User: I have a 75-residue minibinder designed against a PaaI family thioesterase from Euryarchaeota.

Target: MSNKYLDLVKNDDQQVNRLFRFLGVKVVKISPDEVIISLPLSDDFTQGNGVTAGGIISTLMDEAMAHVVMANIGETTNIATIDMTVRFFKPVKGDKLTACATIKKPGRKIVFAHAVVMDGTVTVADADASFIILG

Starting design: GYEKEYEEALRMLKKIETMEDADALFNYMLSVAGDPSSVAYRFALANKNVVREMGEFDKGDLLNILEVFIEYLNQ

Co-folded model of the target and the binder:
Amino acid sequence: MSNKYLDLVKNDDQQVNRLFRFLGVKVVKISPDEVIISLPLSDDFTQGNGVTAGGIISTLMDEAMAHVVMANIGETTNIATIDMTVRFFKPVKGDKLTACATIKKPGRKIVFAHAVVMDGTVTVADADASFIILG
Amino acid sequence: GYEKEYEEALRMLKKIETMEDADALFNYMLSVAGDPSSVAYRFALANKNVVREMGEFDKGDLLNILEVFIEYLNQ
Repeated sequence: MSNKYLDLVKNDDQQVNRLFRFLGVKVVKISPDEVIISLPLSDDFTQGNGVTAGGIISTLMDEAMAHVVMANIGETTNIATIDMTVRFFKPVKGDKLTACATIKKPGRKIVFAHAVVMDGTVTVADADASFIILG
Repeated sequence: GYEKEYEEALRMLKKIETMEDADALFNYMLSVAGDPSSVAYRFALANKNVVREMGEFDKGDLLNILEVFIEYLNQ
């Protein structure tokens, strides 16, 4: 049984995730094993010292993790982030970020995921988050 | 680190039958973390509040929460 939202969000012309459209997020892969999304960077994402804002990087990881959770819980999209811990390792230098998310611990009502963000081959941040399944 | 605290939390987890028992496990984790601003404390508190709002628990979920809590204590 497929998740209709996940089938639709994969398409470049999708109308089901406004945040992805607003930011320019591209879906590379959605599967139960991993989710890969990318974000072409623009000057709109930089903060006062010319580097990509940590909040943008954090958003990309939260979204990647949420989608891998959805890929593992059947047809519902009714999930919410409980807690997220982010670590920033290096400033972003390139023009595109790639986030990859995987399940850290499967669960019945609470699921744990992990994400990394890459700038080319360089890991610039990672995160762990817990998600509640609401419905 | 925190091997004795983990063992005590596991003993509590094995005995959980009620929401009150689950709440006691979370309160133990909060006491072990100590500092309300720490990652481990905030993680435990966030998950405690969600489990309380759900009004139910799964012991597998609680074990996962405990394991991640210990991971954060060691950071």

How does the binder sit?

Advisor: Its third and fourth helices lie across the target's strands and an adjoining loop. All structures and outcomes here are computed, not measured.

On helix 3, binder F43 rests on target F112, V50 on target I82 and I132, and M54 on target K109 and I132. On helix 4, binder N64, I65 and V68 gather around target F112. Binder D61 hydrogen-bonds to the target backbone at R108, K109 and I110, and binder E67 and E71 form salt bridges with target K105 and K104, respectively.

Throughout, residues numbered above 75 are the target's and the others are the binder's. Each step starts from the parent, the best design so far.

User: What does F43Y+M54L+V68I do?

Advisor: The modelled interaction gets weaker. Y43 keeps target F112 and I68 adds K104, but L54 loses K109, and D61 stops packing against R108. Similar side chains may still fit differently, though no single replacement can be blamed.

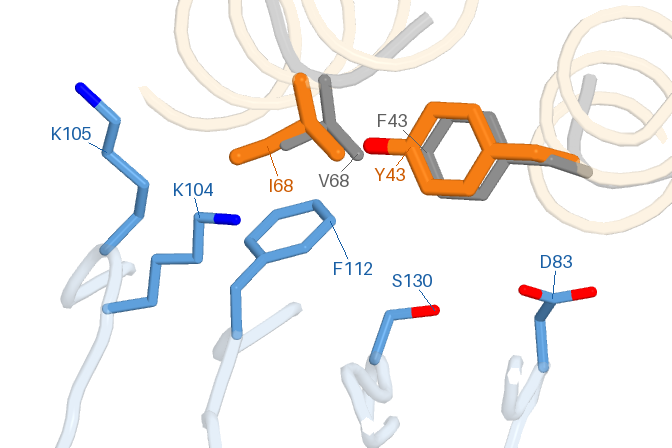
V68I and F43Y near target K104, K105 and F112, with old side chains gray, new ones orange and target residues blue. Throughout, dashed lines are the polar contacts of just the one model drawn; the description keeps to bonds found in a majority of the models.

User: And E67R+E71K?

Advisor: This is predicted to bind far more weakly, with no reliable placement on the target. Both acids paired with target lysines, so making them positive probably trades attraction for repulsion.

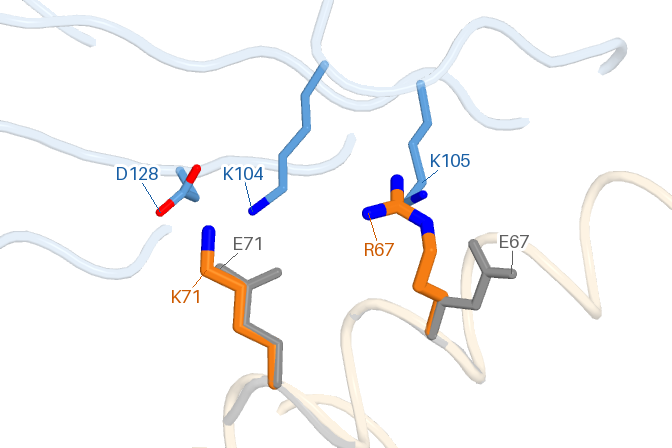
E67R and E71K overlaid on the parent's pose, near target K104 and K105.

User: What about R42L+F43Y+V68A?

Advisor: It is expected to hurt badly, and the binder's position becomes uncertain. R42 only grazed target D83, whereas F43 and V68 both covered F112. Adding a hydroxyl to one and shrinking the other may spoil that nonpolar patch.

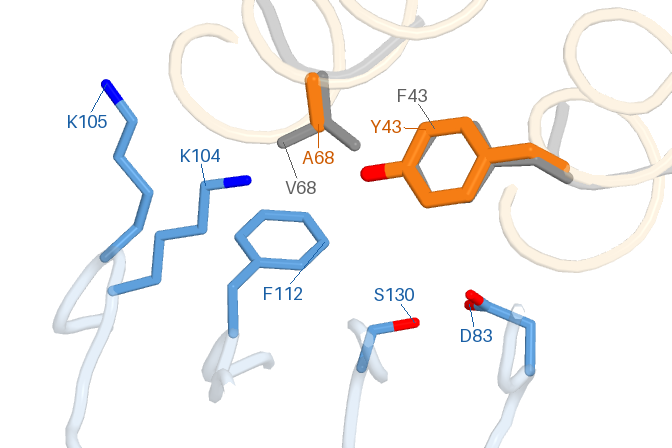
F43Y and V68A beside target K105 and F112.

User: How does V50A+D61P+I65P fare?

Advisor: The modelled interaction gets much weaker, leaving no trustworthy pose. Proline cannot reproduce D61's side-chain hydrogen bonds, and two prolines may distort helix 4. Alanine also offers less surface to target I82 and I132.

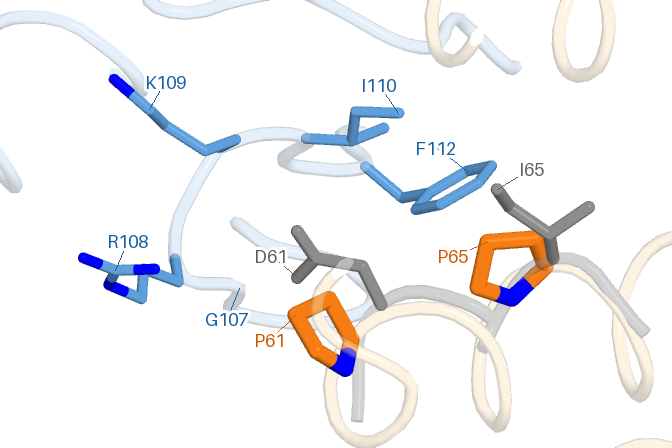
D61P and I65P overlaid on the parent's pose, near target R108, I110 and F112.

User: What happens with V39P+I65T+E71N?

Advisor: The variant is predicted to bind more weakly. P39 loses a faint contact with target T85, polar T65 hardly reaches F112, and neutral N71 gives up the K104 salt bridge. Binder Y72 gains a hydrogen bond to T85, apparently too little to compensate.

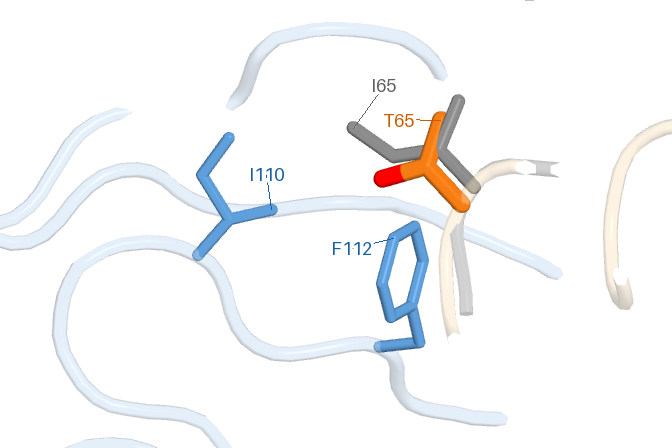
I65T beside target I110 and F112.

User: And R42H+A46Y?

Advisor: Much weaker binding is predicted, without a dependable pose. Both original residues skimmed target D83, and A46 also skimmed I82. There may be too little room at position 46 for a tyrosine ring.

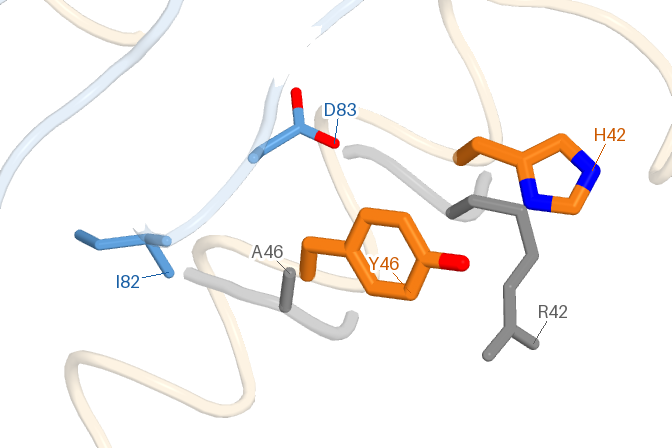
A46Y and R42H near target I82 and D83.

User: What does V50Y+E67D do?

Advisor: It is expected to hurt. Y50 meets target I82 and I132 as valine did, while the shorter D67 loses the K105 salt bridge. Either the added bulk or the lost reach could matter, and this step cannot separate them.

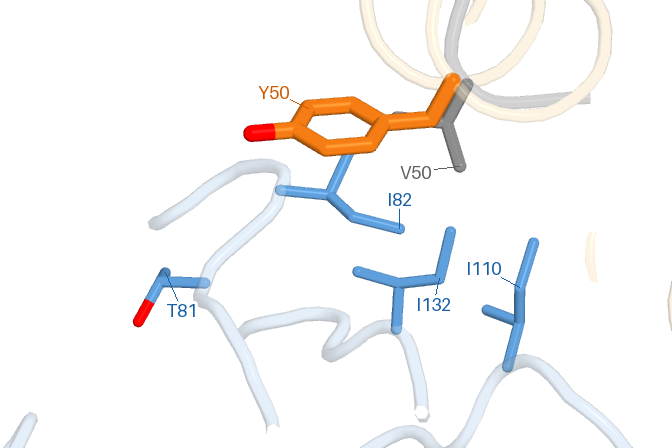
V50Y beside target I82 and I132.

User: How about N47H+V50A?

Advisor: The modelled interaction gets much stronger, and this variant replaces the starting design as parent. N47 only brushed the strands, whereas H47 lies against target I82, D83 and S130 and hydrogen-bonds to S130. A50 keeps I82 but loses I132, and binder Y72 gains a hydrogen bond to T85. Histidine's polar ring plausibly suits this mixed surface, though its effect is not isolated.

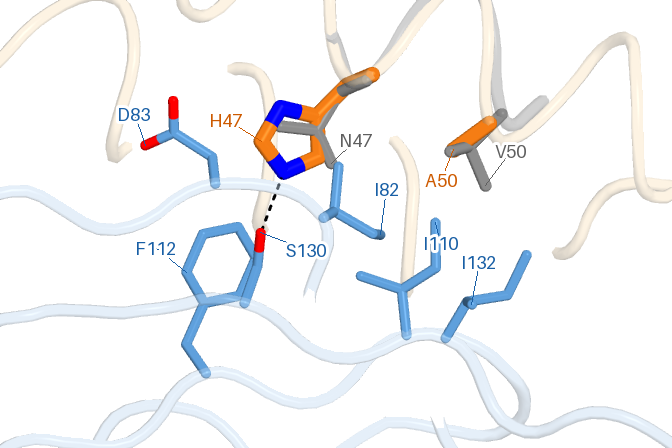
N47H and V50A near target I82, D83, S130 and I132.

User: What comes of A50V+D61S+E71I?

Advisor: Predicted binding is far weaker, and no convincing pose emerges. V50 merely restores the starting residue, so suspicion falls on the lost acids: D61 held the target backbone, and E71 paired with K104.

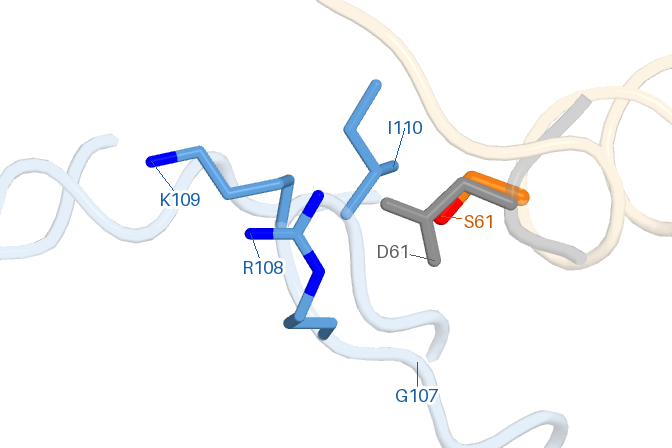
D61S near target R108, K109 and I110.

User: And I65L+V68T?

Advisor: The modelled interaction weakens. Both positions still touch target F112, and T68 and the backbone of N64 gain hydrogen bonds to K105. However, E71 loses its salt bridge with K104, which may outweigh those gains.

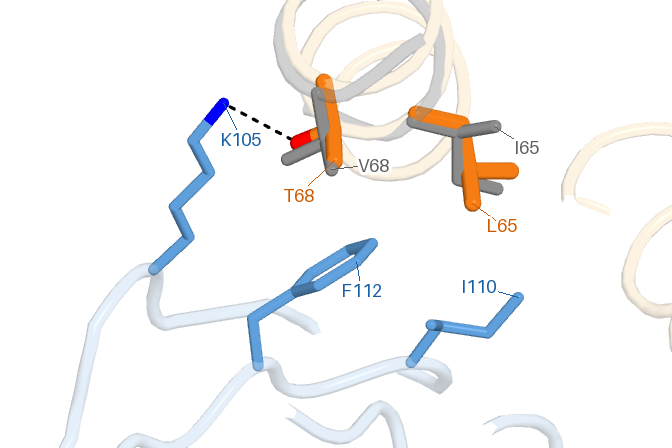
V68T and I65L beside target K105 and F112.

User: What about V51A+D61Y+V68F?

Advisor: These are expected to hurt greatly, and the binder cannot be placed reliably. V51 scarcely met target I110, but D61 bonded to the backbone and V68 fitted against K105 and F112. Large rings may crowd both sites.

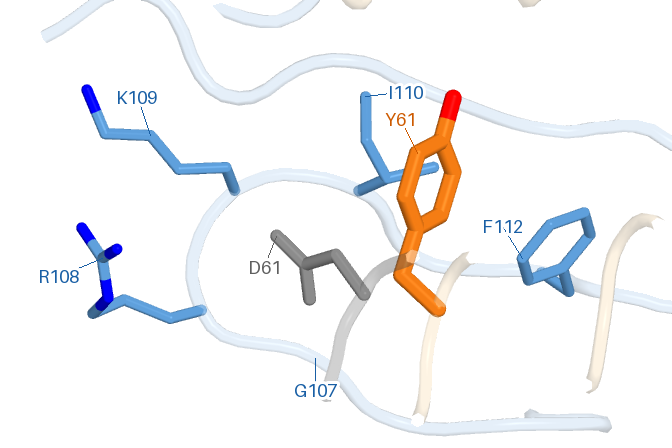
D61Y near target R108, K109 and I110.

User: How does D58N+V68T fare?

Advisor: It is predicted to bind more weakly. N58, in a binder loop, keeps the contact with target R108 but lacks the complementary charge. T68 keeps F112 and loses K105. Both steps containing T68 fall behind, suggesting that this position prefers a nonpolar side chain.

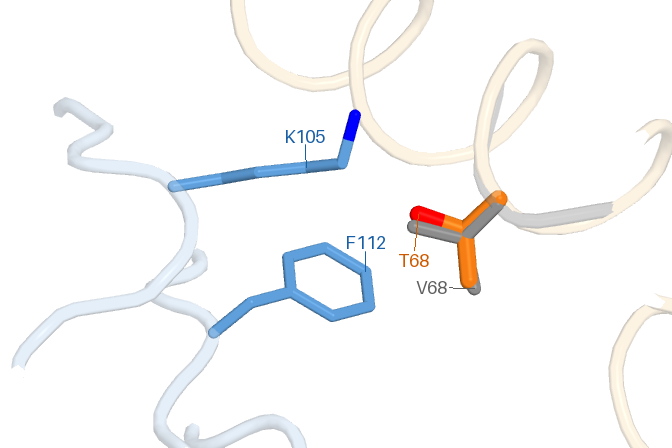
V68T beside target K105 and F112.

User: What happens with M54W+D61L?

Advisor: The modelled interaction gets far weaker. W54 retains target K109 and I132, but L61 only leans on I110, without the backbone hydrogen bonds. Binder D58 also loses R108, N64 loses F112 and Y72 loses T85, suggesting a wider loosening.

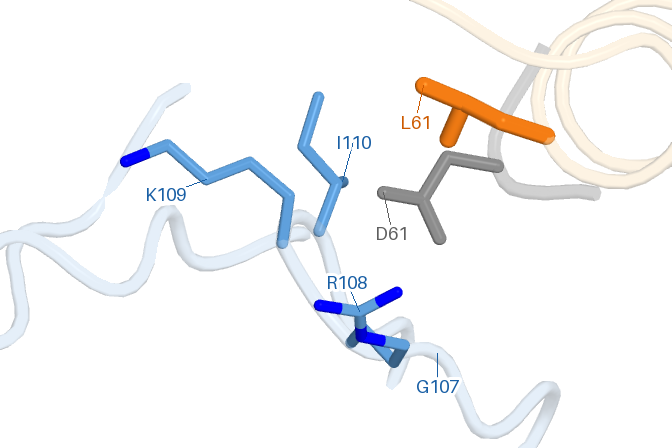
D61L near target R108, K109 and I110.

User: And F43H+A50V+E67D?

Advisor: This is predicted to bind more tightly and becomes the parent. H43 stays on target F112, V50 regains I132, and D67 gives up the K105 salt bridge. Binder H47 trades D83 for I110 and F112, while A46 settles against D83. Fuller packing along helix 3 may explain the gain, but no replacement earns sole credit.

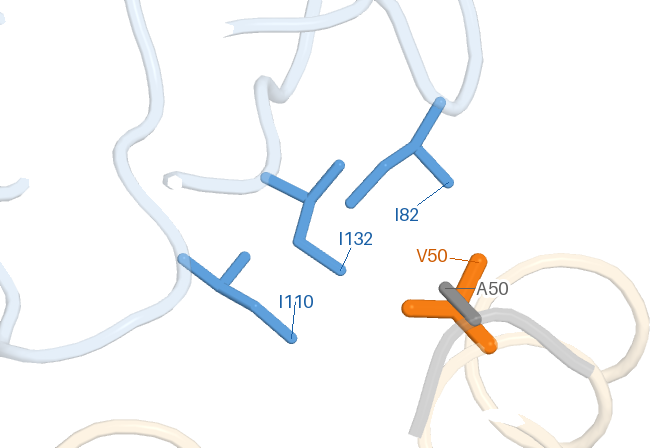
A50V beside target I82, I110 and I132.

User: What does D23E+M29L do?

Advisor: Predicted binding is essentially unchanged, so the parent stays. Both positions lie on helix 2 and make no lasting contact with the target before or after.

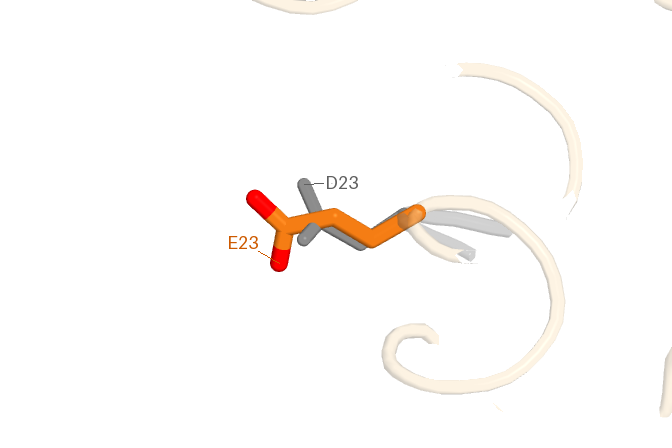
D23E, with no target residue near enough to draw.

User: How about H43Y+H47Y+N64A?

Advisor: The modelled interaction becomes much weaker, with no credible pose. H47 hydrogen-bonded to target S130 and shared F112 with H43, where two tyrosines may not fit. Alanine also removes the N64 side chain, and probably its bond to the P106 backbone.

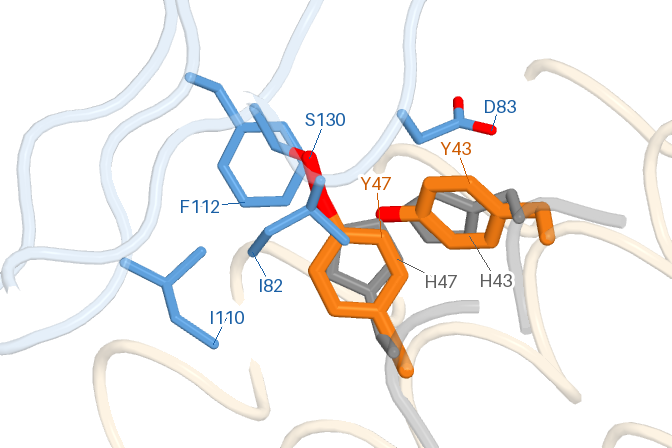
H47Y and H43Y near target I82, F112 and S130.

User: And A46K+D61Q+E71W?

Advisor: Binding is expected to suffer heavily, and the pose is unresolved. A long lysine replaces the small residue against target D83, while the acids facing the loop and K104 disappear. Crowding and lost charge pairing could both contribute.

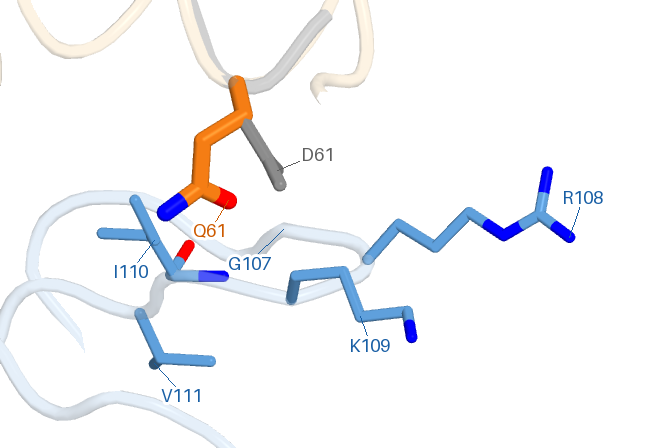
D61Q overlaid on the parent's pose, near target R108, K109 and I110.

User: What comes of H47S+N64Q+D67R?

Advisor: It is predicted to bind far more weakly, and in a different pose. S47 now grazes target V116 and M118, Q64 meets K90 and T123, and R67 has no stable partner. Losing the histidine ring and putting a positive charge near K105 may disfavor the original site.

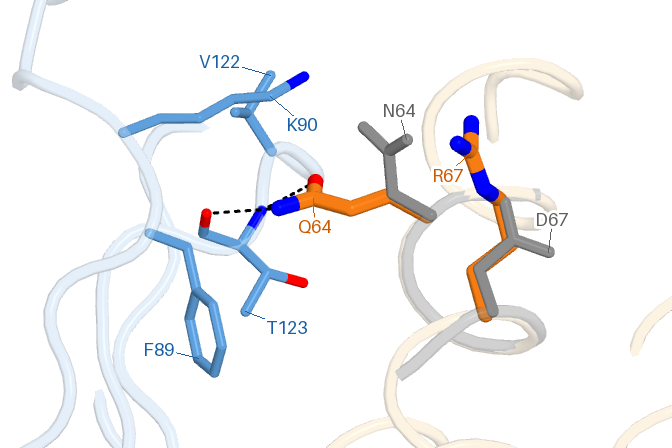
N64Q and D67R with the parent superimposed, near target K90 and T123.

User: What about E56Q+D61L?

Advisor: The modelled interaction weakens sharply. Binder loop residue 56 loses a marginal contact with target K109, and L61 again lacks the backbone hydrogen bonds. As before, D58 loses R108 and N64 loses F112. A new salt bridge from D67 to K105 does not make up the loss. The repeated pattern points to D61L.

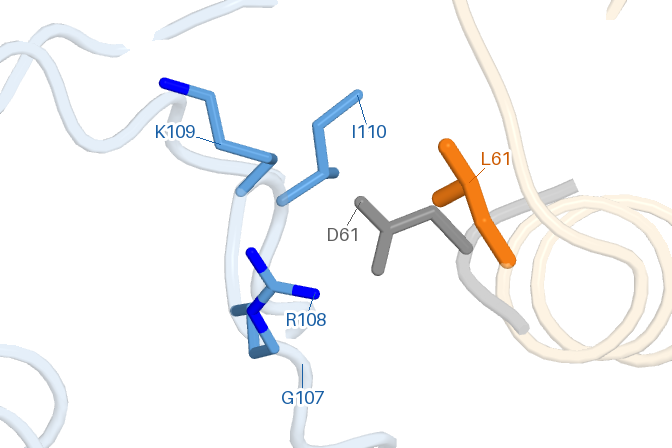
D61L beside target G107, R108, K109 and I110.

User: Which design is best overall?

Advisor: The current parent, which differs from the start by F43H+N47H+E67D, with position 50 back at valine. It is predicted to bind far more tightly than the start, and its interface is modelled with confidence.

Final design: GYEKEYEEALRMLKKIETMEDADALFNYMLSVAGDPSSVAYRHALAHKNVVREMGEFDKGDLLNILDVFIEYLNQ

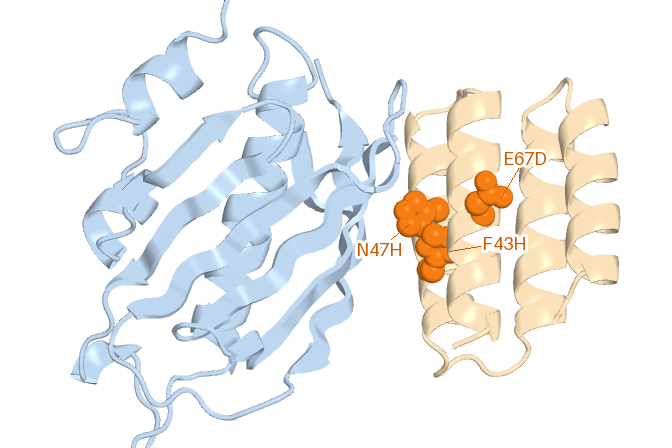
The final complex, with the target pale blue, the binder pale orange and side chains that differ from the start as orange spheres.

User: What does this target want from a binder?

Advisor: The predictions favor aspartate at binder position 61, whose short, charged side chain appears suited to the target backbone from R108 to I110. They also favor N64 bonding to the P106 backbone, nonpolar I65 and V68 on F112, and acidic E71 opposite K104. Position 67 can do without its salt bridge.

Along helix 3, they favor histidine at 43 on target F112, histidine at 47 reaching S130, a small residue at 46, and moderately sized nonpolar residues at 50 and 54 near I132.

They disfavor replacing D61, positive charges facing the target lysines, prolines in helix 4, threonine at 68, and tyrosine at 43, 46, 47 or 50. Every step combines replacements, so these individual preferences remain inferences.